Reshaping an antibody against a MaoC-like protein

The target, a MaoC-like domain-containing protein from Alcaligenaceae: MRNTMTQRLEEVSMRVTQADIDIYAELTDDFNPLHVDPAFAATTPMGGTIAHGTLSVNLIWQSLARSLGAAALARIDLDIRFLKPLFAGGAITAGGQPDAAEPDRYEVWVKGADGATLIAGHARLAPITD

The starting antibody Fv, with its heavy-chain and light-chain variable domains: VH: EVQLVQSGAEVKKPGSSVKVSCKASGGTSSRVAYSWVRQAPGQGLEWMGVIFPYYDVINYAQKFQGRVTITADESTSTAYMELSSLRSEDTAVYYCARNDSNKSAATYWGQGTLVTVSS VL: NFMLTQPHSVSESPGKTVTISCTRSSGSIGYSRIQWYQQRPGSAPTTVIYEDSKRLSGVPDRFSGSIDSSSNSASLTISGLKTEDEADYYCQSGDPSSTDRVFGGGTKLTVL

Predicted structure:
Amino acid sequence: MRNTMTQRLEEVSMRVTQADIDIYAELTDDFNPLHVDPAFAATTPMGGTIAHGTLSVNLIWQSLARSLGAAALARIDLDIRFLKPLFAGGAITAGGQPDAAEPDRYEVWVKGADGATLIAGHARLAPITD
Amino acid sequence: EVQLVQSGAEVKKPGSSVKVSCKASGGTSSRVAYSWVRQAPGQGLEWMGVIFPYYDVINYAQKFQGRVTITADESTSTAYMELSSLRSEDTAVYYCARNDSNKSAATYWGQGTLVTVSS
Amino acid sequence: NFMLTQPHSVSESPGKTVTISCTRSSGSIGYSRIQWYQQRPGSAPTTVIYEDSKRLSGVPDRFSGSIDSSSNSASLTISGLKTEDEADYYCQSGDPSSTDRVFGGGTKLTVL
């Protein structure tokens, strides 16, 4: 988790289907029709259903957990922004790398199959006290 | 099989209004959206707006905001588009389109209604 | 506040393949799902492609849709051209800053 701060985070990938989104809606009790109703989503500027933003954020947490260990997650402050929606059927990859200017944080991202960035931000690891 | 049948052609004077109807027959879904699209003679397609009665959602193209009103009567499976303050530039064929339930595509198109605006 | 630019016309011989482009002027092509419509002379439009690449039921599999992020465009490809494919073709996308749906200018396909 650390004397290799020059290493990229282990990547985590997923293809997110409508079935996956429907399951996530049940888990989170978030049934906004933009996520679960294709006929409704077609009337919006999106033109199709999109995944819940937190579904994609979970992949960043998985990348951090695999790279730094699960215990480290309690010390991580994640600050991200949503740049583009993830349409149903899309593939995403979460990853990150050490921030060149800041030794205690990672740049983190979620990217689509075409390389477009859907989520970008930073994960700051608080120092261990005792 | 769903069919969309629109009201007949109309000739209107400038400054008046027109209301075009679009009746769906066959099929039984309540979760459908009706879209309105027009086409001036020799020109391309132009989106006017959409209504999704189940969600109580209506969206209008910015160009027509304030002049267009889209409504639906679910009991008769009929959508309506009313365009007010008519000008000669509003001469066009007006189409309605509807999706199937739980499908994002406009599966069915009406035959079109010619509205001619002339003095 | 964006436009979808299509070639005014394209032509090709029966049995050949044609591709009709649809280029977005501002913002990403990936901001909204793309639909494609066919309109034969004297007829109402029909939907052929929705959600970028899905064919409507009954549309032959020789019709396909695709997205190219590097050129910020969508494409409709028709292989094995038939004379009945002669029609106008329109793409459509959404404006993420408004509720508007926007059509491309249309492409007249001539099958010679």

The site combined short helical stretches with neighboring loops. On the helical side, heavy-chain Val50, Phe52, Tyr55 and Ser104 covered a patch running from target Pro33 to Thr43. On the loop side, light-chain Ser32 and Arg33 hydrogen-bonded to the target backbone around Pro45 and Met46, while light-chain Ser69 bonded to target Asp114. Numbering runs sequentially along each chain, without an antibody numbering scheme.

Nothing here was measured: all structures and outcomes are computational predictions. Each round tested substitutions on the best design so far, called the template, and carried them forward only if they improved on it.

Round 1. Heavy-chain valine 50 was changed to leucine and heavy-chain tyrosine 55 to arginine. The valine had rested on target Thr43, while the tyrosine had lain against target Pro33, Asp37 and Phe40 and hydrogen-bonded to Asp37. The predicted binding verdict was strongly unfavorable. No reliable bound arrangement emerged. Arginine might seem a natural partner for aspartate, but it may be a poor replacement for a ring lying against proline and phenylalanine.

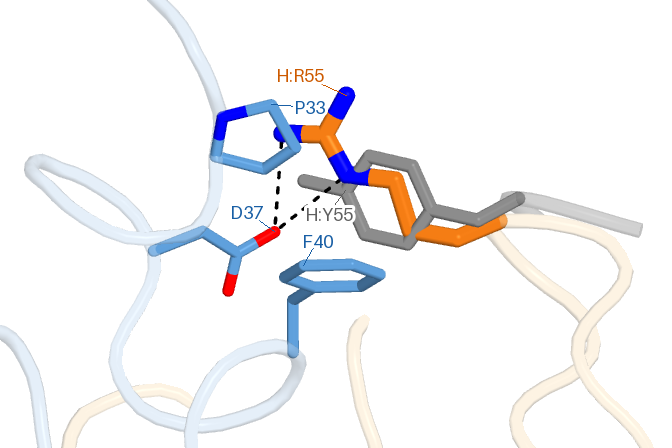
Heavy-chain tyrosine 55 to arginine, with the old side chain in gray, the new one in orange, and target Pro33, Asp37 and Phe40 in blue. In every panel, a dashed line is a polar contact in that particular model; the text counts only contacts that most of the models share.

Round 2. Heavy-chain serine 104, which sat against target Pro38, and light-chain glycine 30, which grazed target Phe87, were both changed to tryptophan. In the prediction, the variant looked like a much worse binder than the template. Its position on the target was uncertain, perhaps because one or both large rings lacked room.

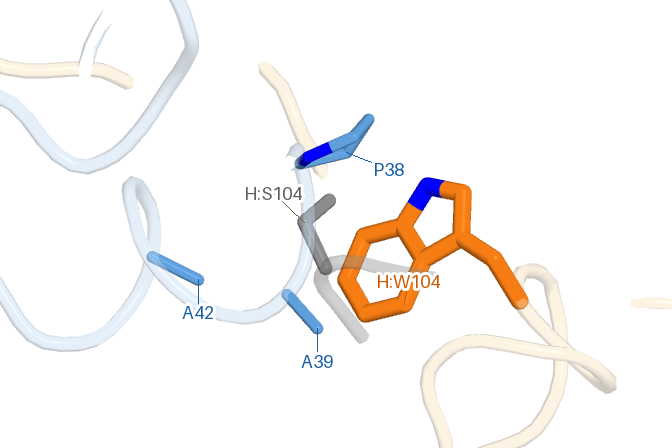
Heavy-chain serine 104 to tryptophan, overlaid on the template's pose near target Pro38, Ala39 and Ala42.

Round 3. The substitutions were heavy-chain valine 50 to glutamine and heavy-chain asparagine 99 to methionine. The valine had leaned on target Thr43, and the asparagine had only brushed target Ala39. The variant was predicted to bind less strongly than the template. Without a dependable model of the complex, contacts could not explain why.

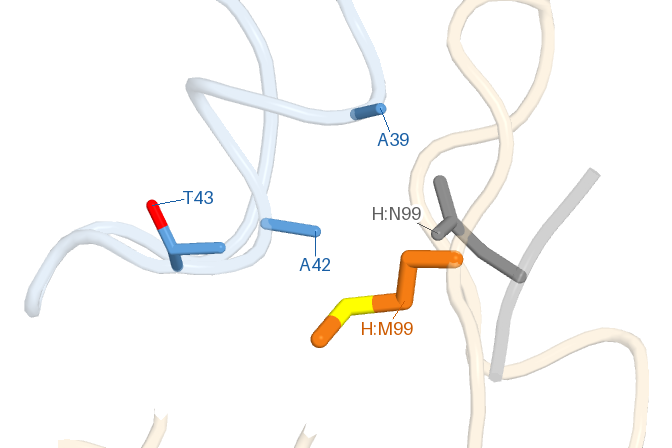
Heavy-chain asparagine 99 to methionine, near target Ala39, Ala42 and Thr43.

Round 4. Light-chain glutamine 35 went to leucine and light-chain aspartate 95 to tyrosine. They had made glancing contact with target Gly47 and Pro45, respectively. Against the template, the variant lost heavily on predicted affinity. It could not be placed with any certainty. The original polar residues may have supported the antibody's own loops despite scarcely meeting the target.

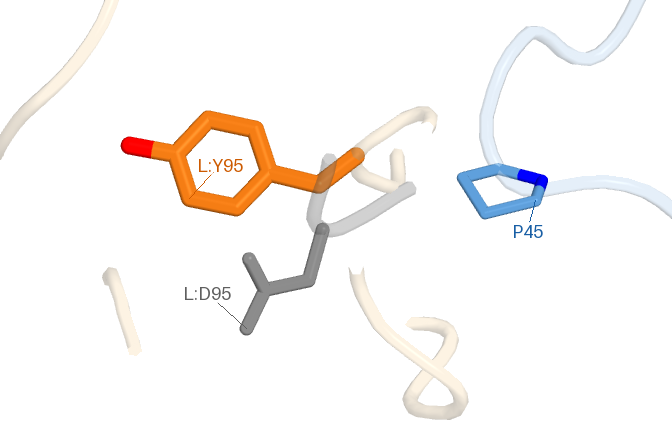
Light-chain aspartate 95 to tyrosine, overlaid on the template's pose beside target Pro45.

Round 5. Light-chain glycine 94 to valine was paired with light-chain aspartate 95 to tyrosine. Both original residues had just reached target Pro45. The computed verdict on binding was strongly unfavorable, and no clear binding mode appeared. The tyrosine shared with round 4 was a natural suspect, although it was never tested alone.

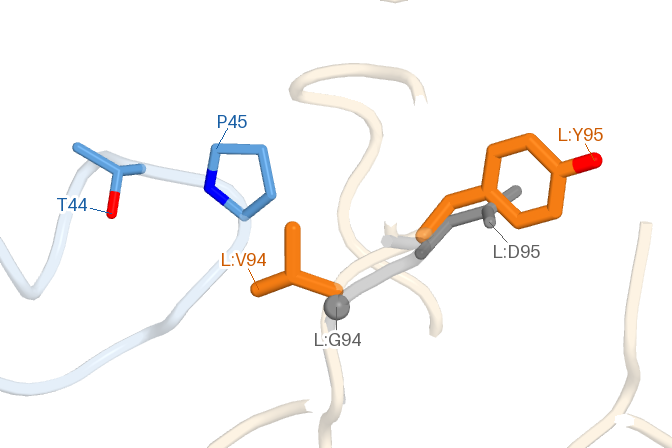
Light-chain glycine 94 to valine and aspartate 95 to tyrosine, near target Thr44 and Pro45.

Round 6. Light-chain tyrosine 31 was changed to methionine and light-chain proline 96 to leucine. The tyrosine had skimmed target Pro45, Met46, Lys84 and Phe87, and the proline had brushed target Pro45. The modelled variant looked like a better binder than the template and took its place. Light-chain Met31 settled against target Lys84 and Pro85, and light-chain Leu96 against target Pro45 and Met46. These adaptable nonpolar side chains probably helped by turning marginal contacts into close packing, though their separate contributions remained unknown.

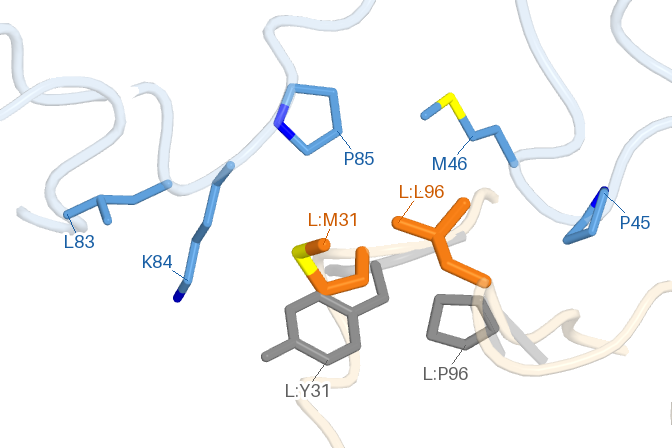
Light-chain tyrosine 31 to methionine and proline 96 to leucine, with target Pro45, Met46, Lys84 and Pro85.

Round 7. Heavy-chain valine 57 went to methionine and light-chain serine 32 to glycine. The valine had grazed target Phe40, while the serine had rested on target Met46 and hydrogen-bonded to the backbone there and at Pro45. The variant was expected to bind less strongly than the template. Heavy-chain Met57 gained packing against target Phe40 and Thr43, but the glycine lost the serine's bonds. Light-chain Asp95 gained a backbone bond to target Pro45, and light-chain Arg101 switched its bond from the backbone of target Pro45 to that of Ala42. These new contacts may not have made up for the missing hydroxyl.

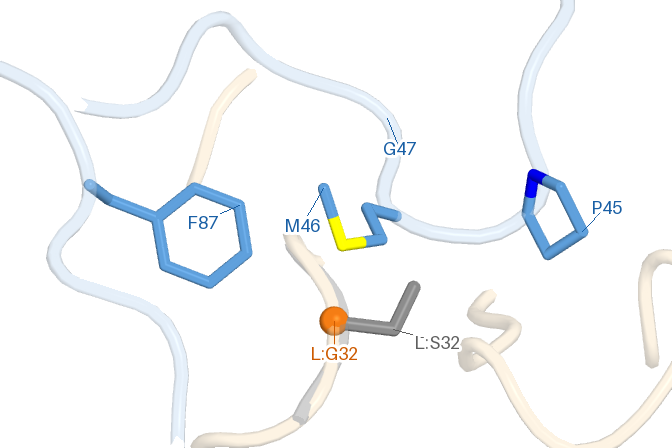
Light-chain serine 32 to glycine, with target Pro45, Met46, Gly47 and Phe87.

Round 8. The substitutions were heavy-chain phenylalanine 52 to serine and light-chain glutamate 51 to histidine. The ring had covered target Ala39, Phe40 and Thr43, while the glutamate had hardly met target Gly47. Against the template, the variant lost on predicted affinity. The histidine bonded to the backbone of target Gly47, but the new serine merely grazed target Thr43. Among other gains and losses, heavy-chain Ser104 came off target Pro38. Removing the aromatic surface probably cost more than the new contacts returned.

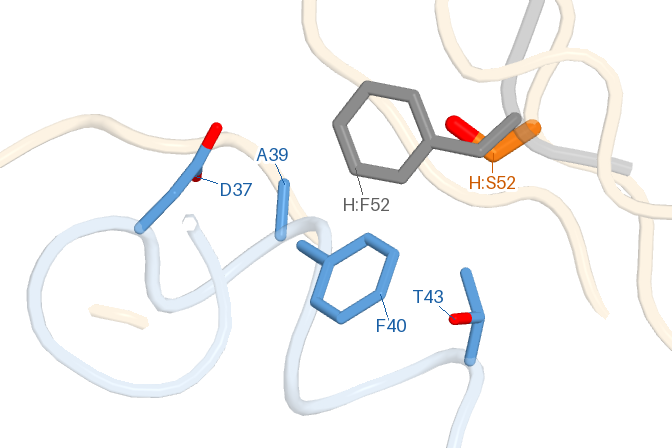
Heavy-chain phenylalanine 52 to serine, with target Asp37, Ala39, Phe40 and Thr43.

Round 9. Heavy-chain asparagine 102 was changed to phenylalanine and light-chain glycine 30 to tyrosine. The asparagine had lightly touched target Pro38 and Ala39, and the glycine target Phe87. The predicted binding verdict was unfavorable. The tyrosine lay against target Lys84 and bonded to the backbone of Pro85, and heavy-chain Ser101 gained a bond to target Asp37, so the contacts did not readily explain the loss. The phenylalanine found no lasting partner on the target, which may have been a liability.

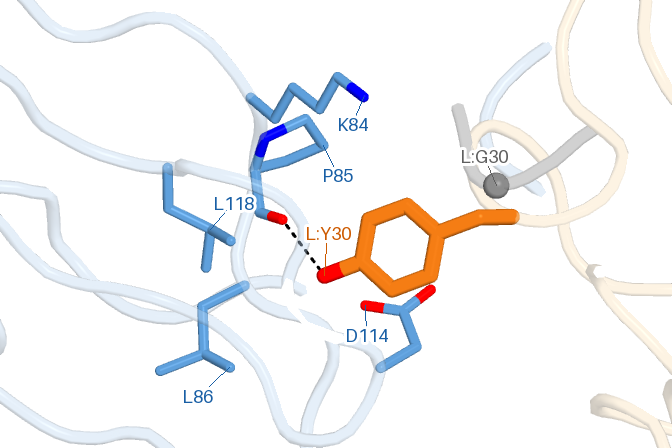
Light-chain glycine 30 to tyrosine, near target Lys84, Pro85 and Asp114.

Round 10. Heavy-chain serine 104 went to proline and light-chain arginine 101 to leucine. The serine had rested on target Pro38, and the arginine had bonded to the backbone of target Pro45. In the prediction, this variant looked like a better binder, and it became the template. The new proline kept the contact with target Pro38, while the leucine only skimmed target Thr43, Thr44 and Pro45. The arginine's bond disappeared, as did the one from light-chain Ser32 to target Met46. Contacts therefore did not account for the gain, but proline may have stiffened its loop in a useful shape.

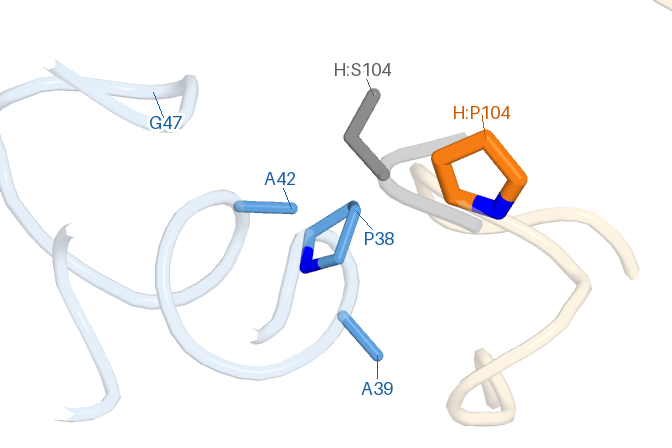
Heavy-chain serine 104 to proline, with target Pro38, Ala39, Ala42 and Gly47.

Round 11. Light-chain serine 32 was changed to methionine and light-chain arginine 33 to valine. The serine had bonded to the backbone of target Pro45. The arginine had lain across target Gly47 and Phe87, with a backbone-to-backbone bond to Met46. The variant was predicted to bind far less strongly than the template. Valine preserved the arginine's contacts, and both new residues pressed against target Met46. Methionine also met target Pro45 but lacked the hydrogen bond, suggesting that packing could not replace that polar link.

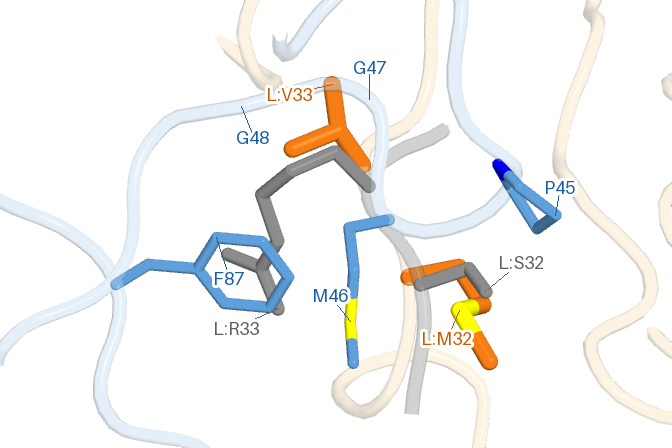
Light-chain arginine 33 to valine and serine 32 to methionine, with target Pro45, Met46, Gly47 and Phe87.

Round 12. The substitutions were heavy-chain tyrosine 55 to lysine and light-chain arginine 33 to tryptophan. The tyrosine had engaged target Pro33, Asp37 and Phe40, and the arginine target Met46, Gly47 and Phe87. Against the template, the variant lost by a wide margin on computed affinity. No trustworthy complex resulted, possibly because both sides of the interface were disturbed at once.

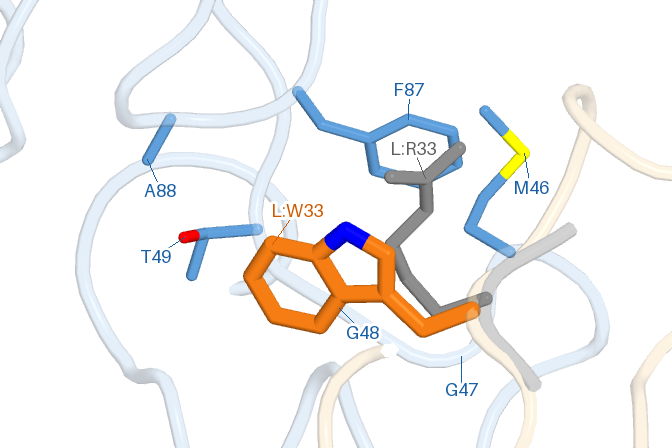
Light-chain arginine 33 to tryptophan, near target Met46, Gly47, Gly48 and Phe87.

Round 13. Heavy-chain phenylalanine 52 went to isoleucine and light-chain glycine 94 to tyrosine. The phenylalanine had sat against target Ala39 and Phe40, and the glycine had brushed target Pro45. The predicted verdict on binding was strongly unfavorable, and the antibody's placement was unresolved. Losing the flat ring, as in round 8, or crowding the glycine position, as in round 5, could have been responsible.

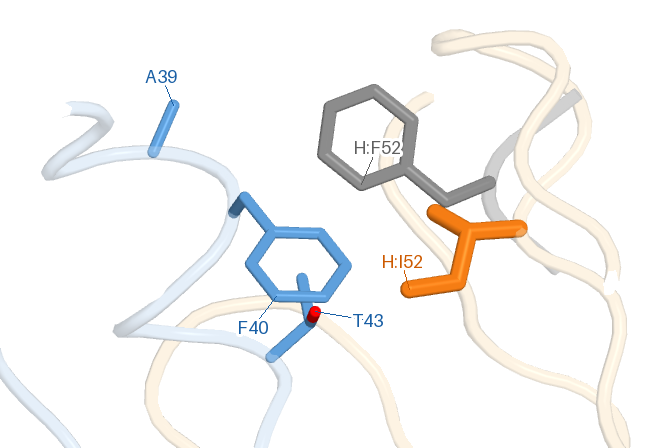
Heavy-chain phenylalanine 52 to isoleucine, with target Ala39, Phe40 and Thr43.

Round 14. Heavy-chain asparagine 102 and light-chain glycine 30 were both changed to aspartate. In this template the asparagine had no persistent target contact, and the glycine grazed target Phe87. The modelled variant looked like a better binder and became the template. Light-chain Asp30 leaned on target Lys84 and formed a salt bridge with it, while heavy-chain Asp102 found no steady partner on the target. The bridge plausibly outweighed repulsion from nearby target Asp114 and the lost contact between heavy-chain Phe52 and target Ala39, although neither substitution was tested alone.

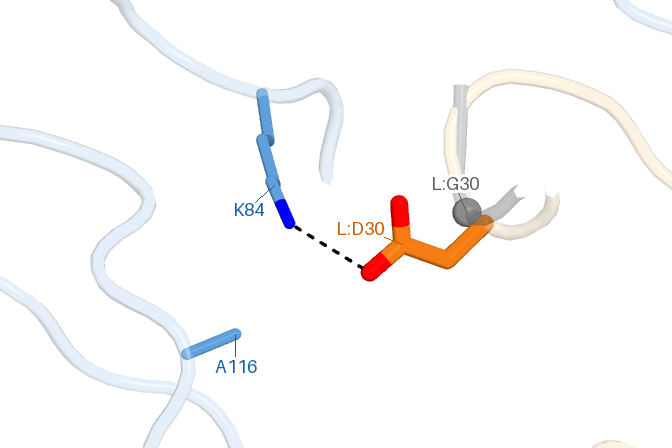
Light-chain glycine 30 to aspartate, with target Lys84 and Ala116.

Round 15. Heavy-chain tyrosine 55 went to asparagine and light-chain serine 32 to glutamine. The tyrosine had covered target Pro33, Asp37 and Phe40 and bonded to Asp37, while the serine had bonded to the backbone of target Pro45. The variant was expected to bind much less strongly than the template. The asparagine made no stable target contact, and the glutamine rested on target Met46 without the serine's bond. Heavy-chain Tyr54 gained a bond to target Asp37 as heavy-chain Ser101 lost one, and light-chain Leu101 settled on target Thr43. Polarity without the matching shape and reach was apparently not enough.

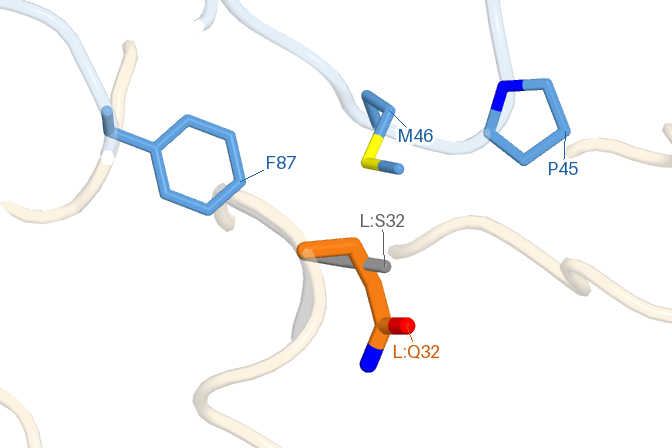
Light-chain serine 32 to glutamine, with target Pro45, Met46 and Phe87.

The best design came from round 14 and was predicted to bind far better than the start. It carried heavy-chain Asp102 and Pro104, together with light-chain Asp30, Met31, Leu96 and Leu101.

Its sequence: VH: EVQLVQSGAEVKKPGSSVKVSCKASGGTSSRVAYSWVRQAPGQGLEWMGVIFPYYDVINYAQKFQGRVTITADESTSTAYMELSSLRSEDTAVYYCARNDSDKPAATYWGQGTLVTVSS VL: NFMLTQPHSVSESPGKTVTISCTRSSGSIDMSRIQWYQQRPGSAPTTVIYEDSKRLSGVPDRFSGSIDSSSNSASLTISGLKTEDEADYYCQSGDLSSTDLVFGGGTKLTVL

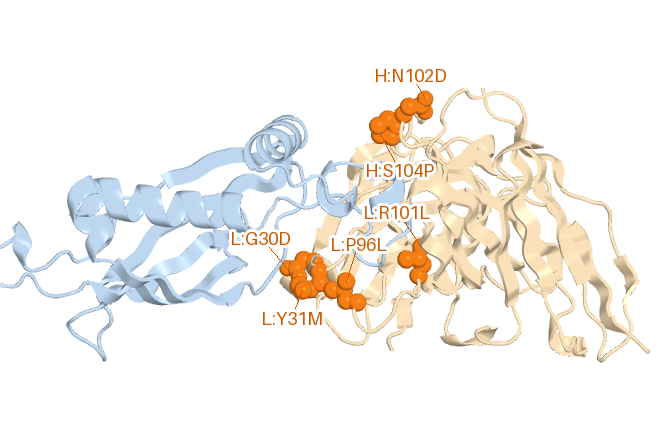
The final complex, with the target in pale blue, the antibody in pale orange, and side chains that differ from the start as orange spheres.

On the target's helical side, the predictions favored aromatic rings at heavy-chain Phe52 and Tyr55 against target Phe40, with compact heavy-chain Val50 and Pro104 against target Thr43 and Pro38, respectively. Target Asp37 was met by hydrogen bonds from heavy-chain Tyr55 and Ser101 and a salt bridge from heavy-chain Arg31. On the loop side, they favored the small hydroxyl side chain of light-chain Ser32 at the backbone of target Pro45, and light-chain Arg33 along target Met46, Gly47 and Phe87. Around these, they favored nonpolar light-chain Met31 and Leu96 against target Pro85 and Pro45, respectively, and acidic light-chain Asp30 beside target Lys84.

Because substitutions came in pairs, blame for individual losses remains tentative. Still, the predictions argued against replacing heavy-chain Val50, Phe52 or Tyr55, or light-chain Ser32 or Arg33. They also favored keeping bulky aromatic rings out of heavy-chain positions 102 and 104 and light-chain positions 30, 94 and 95.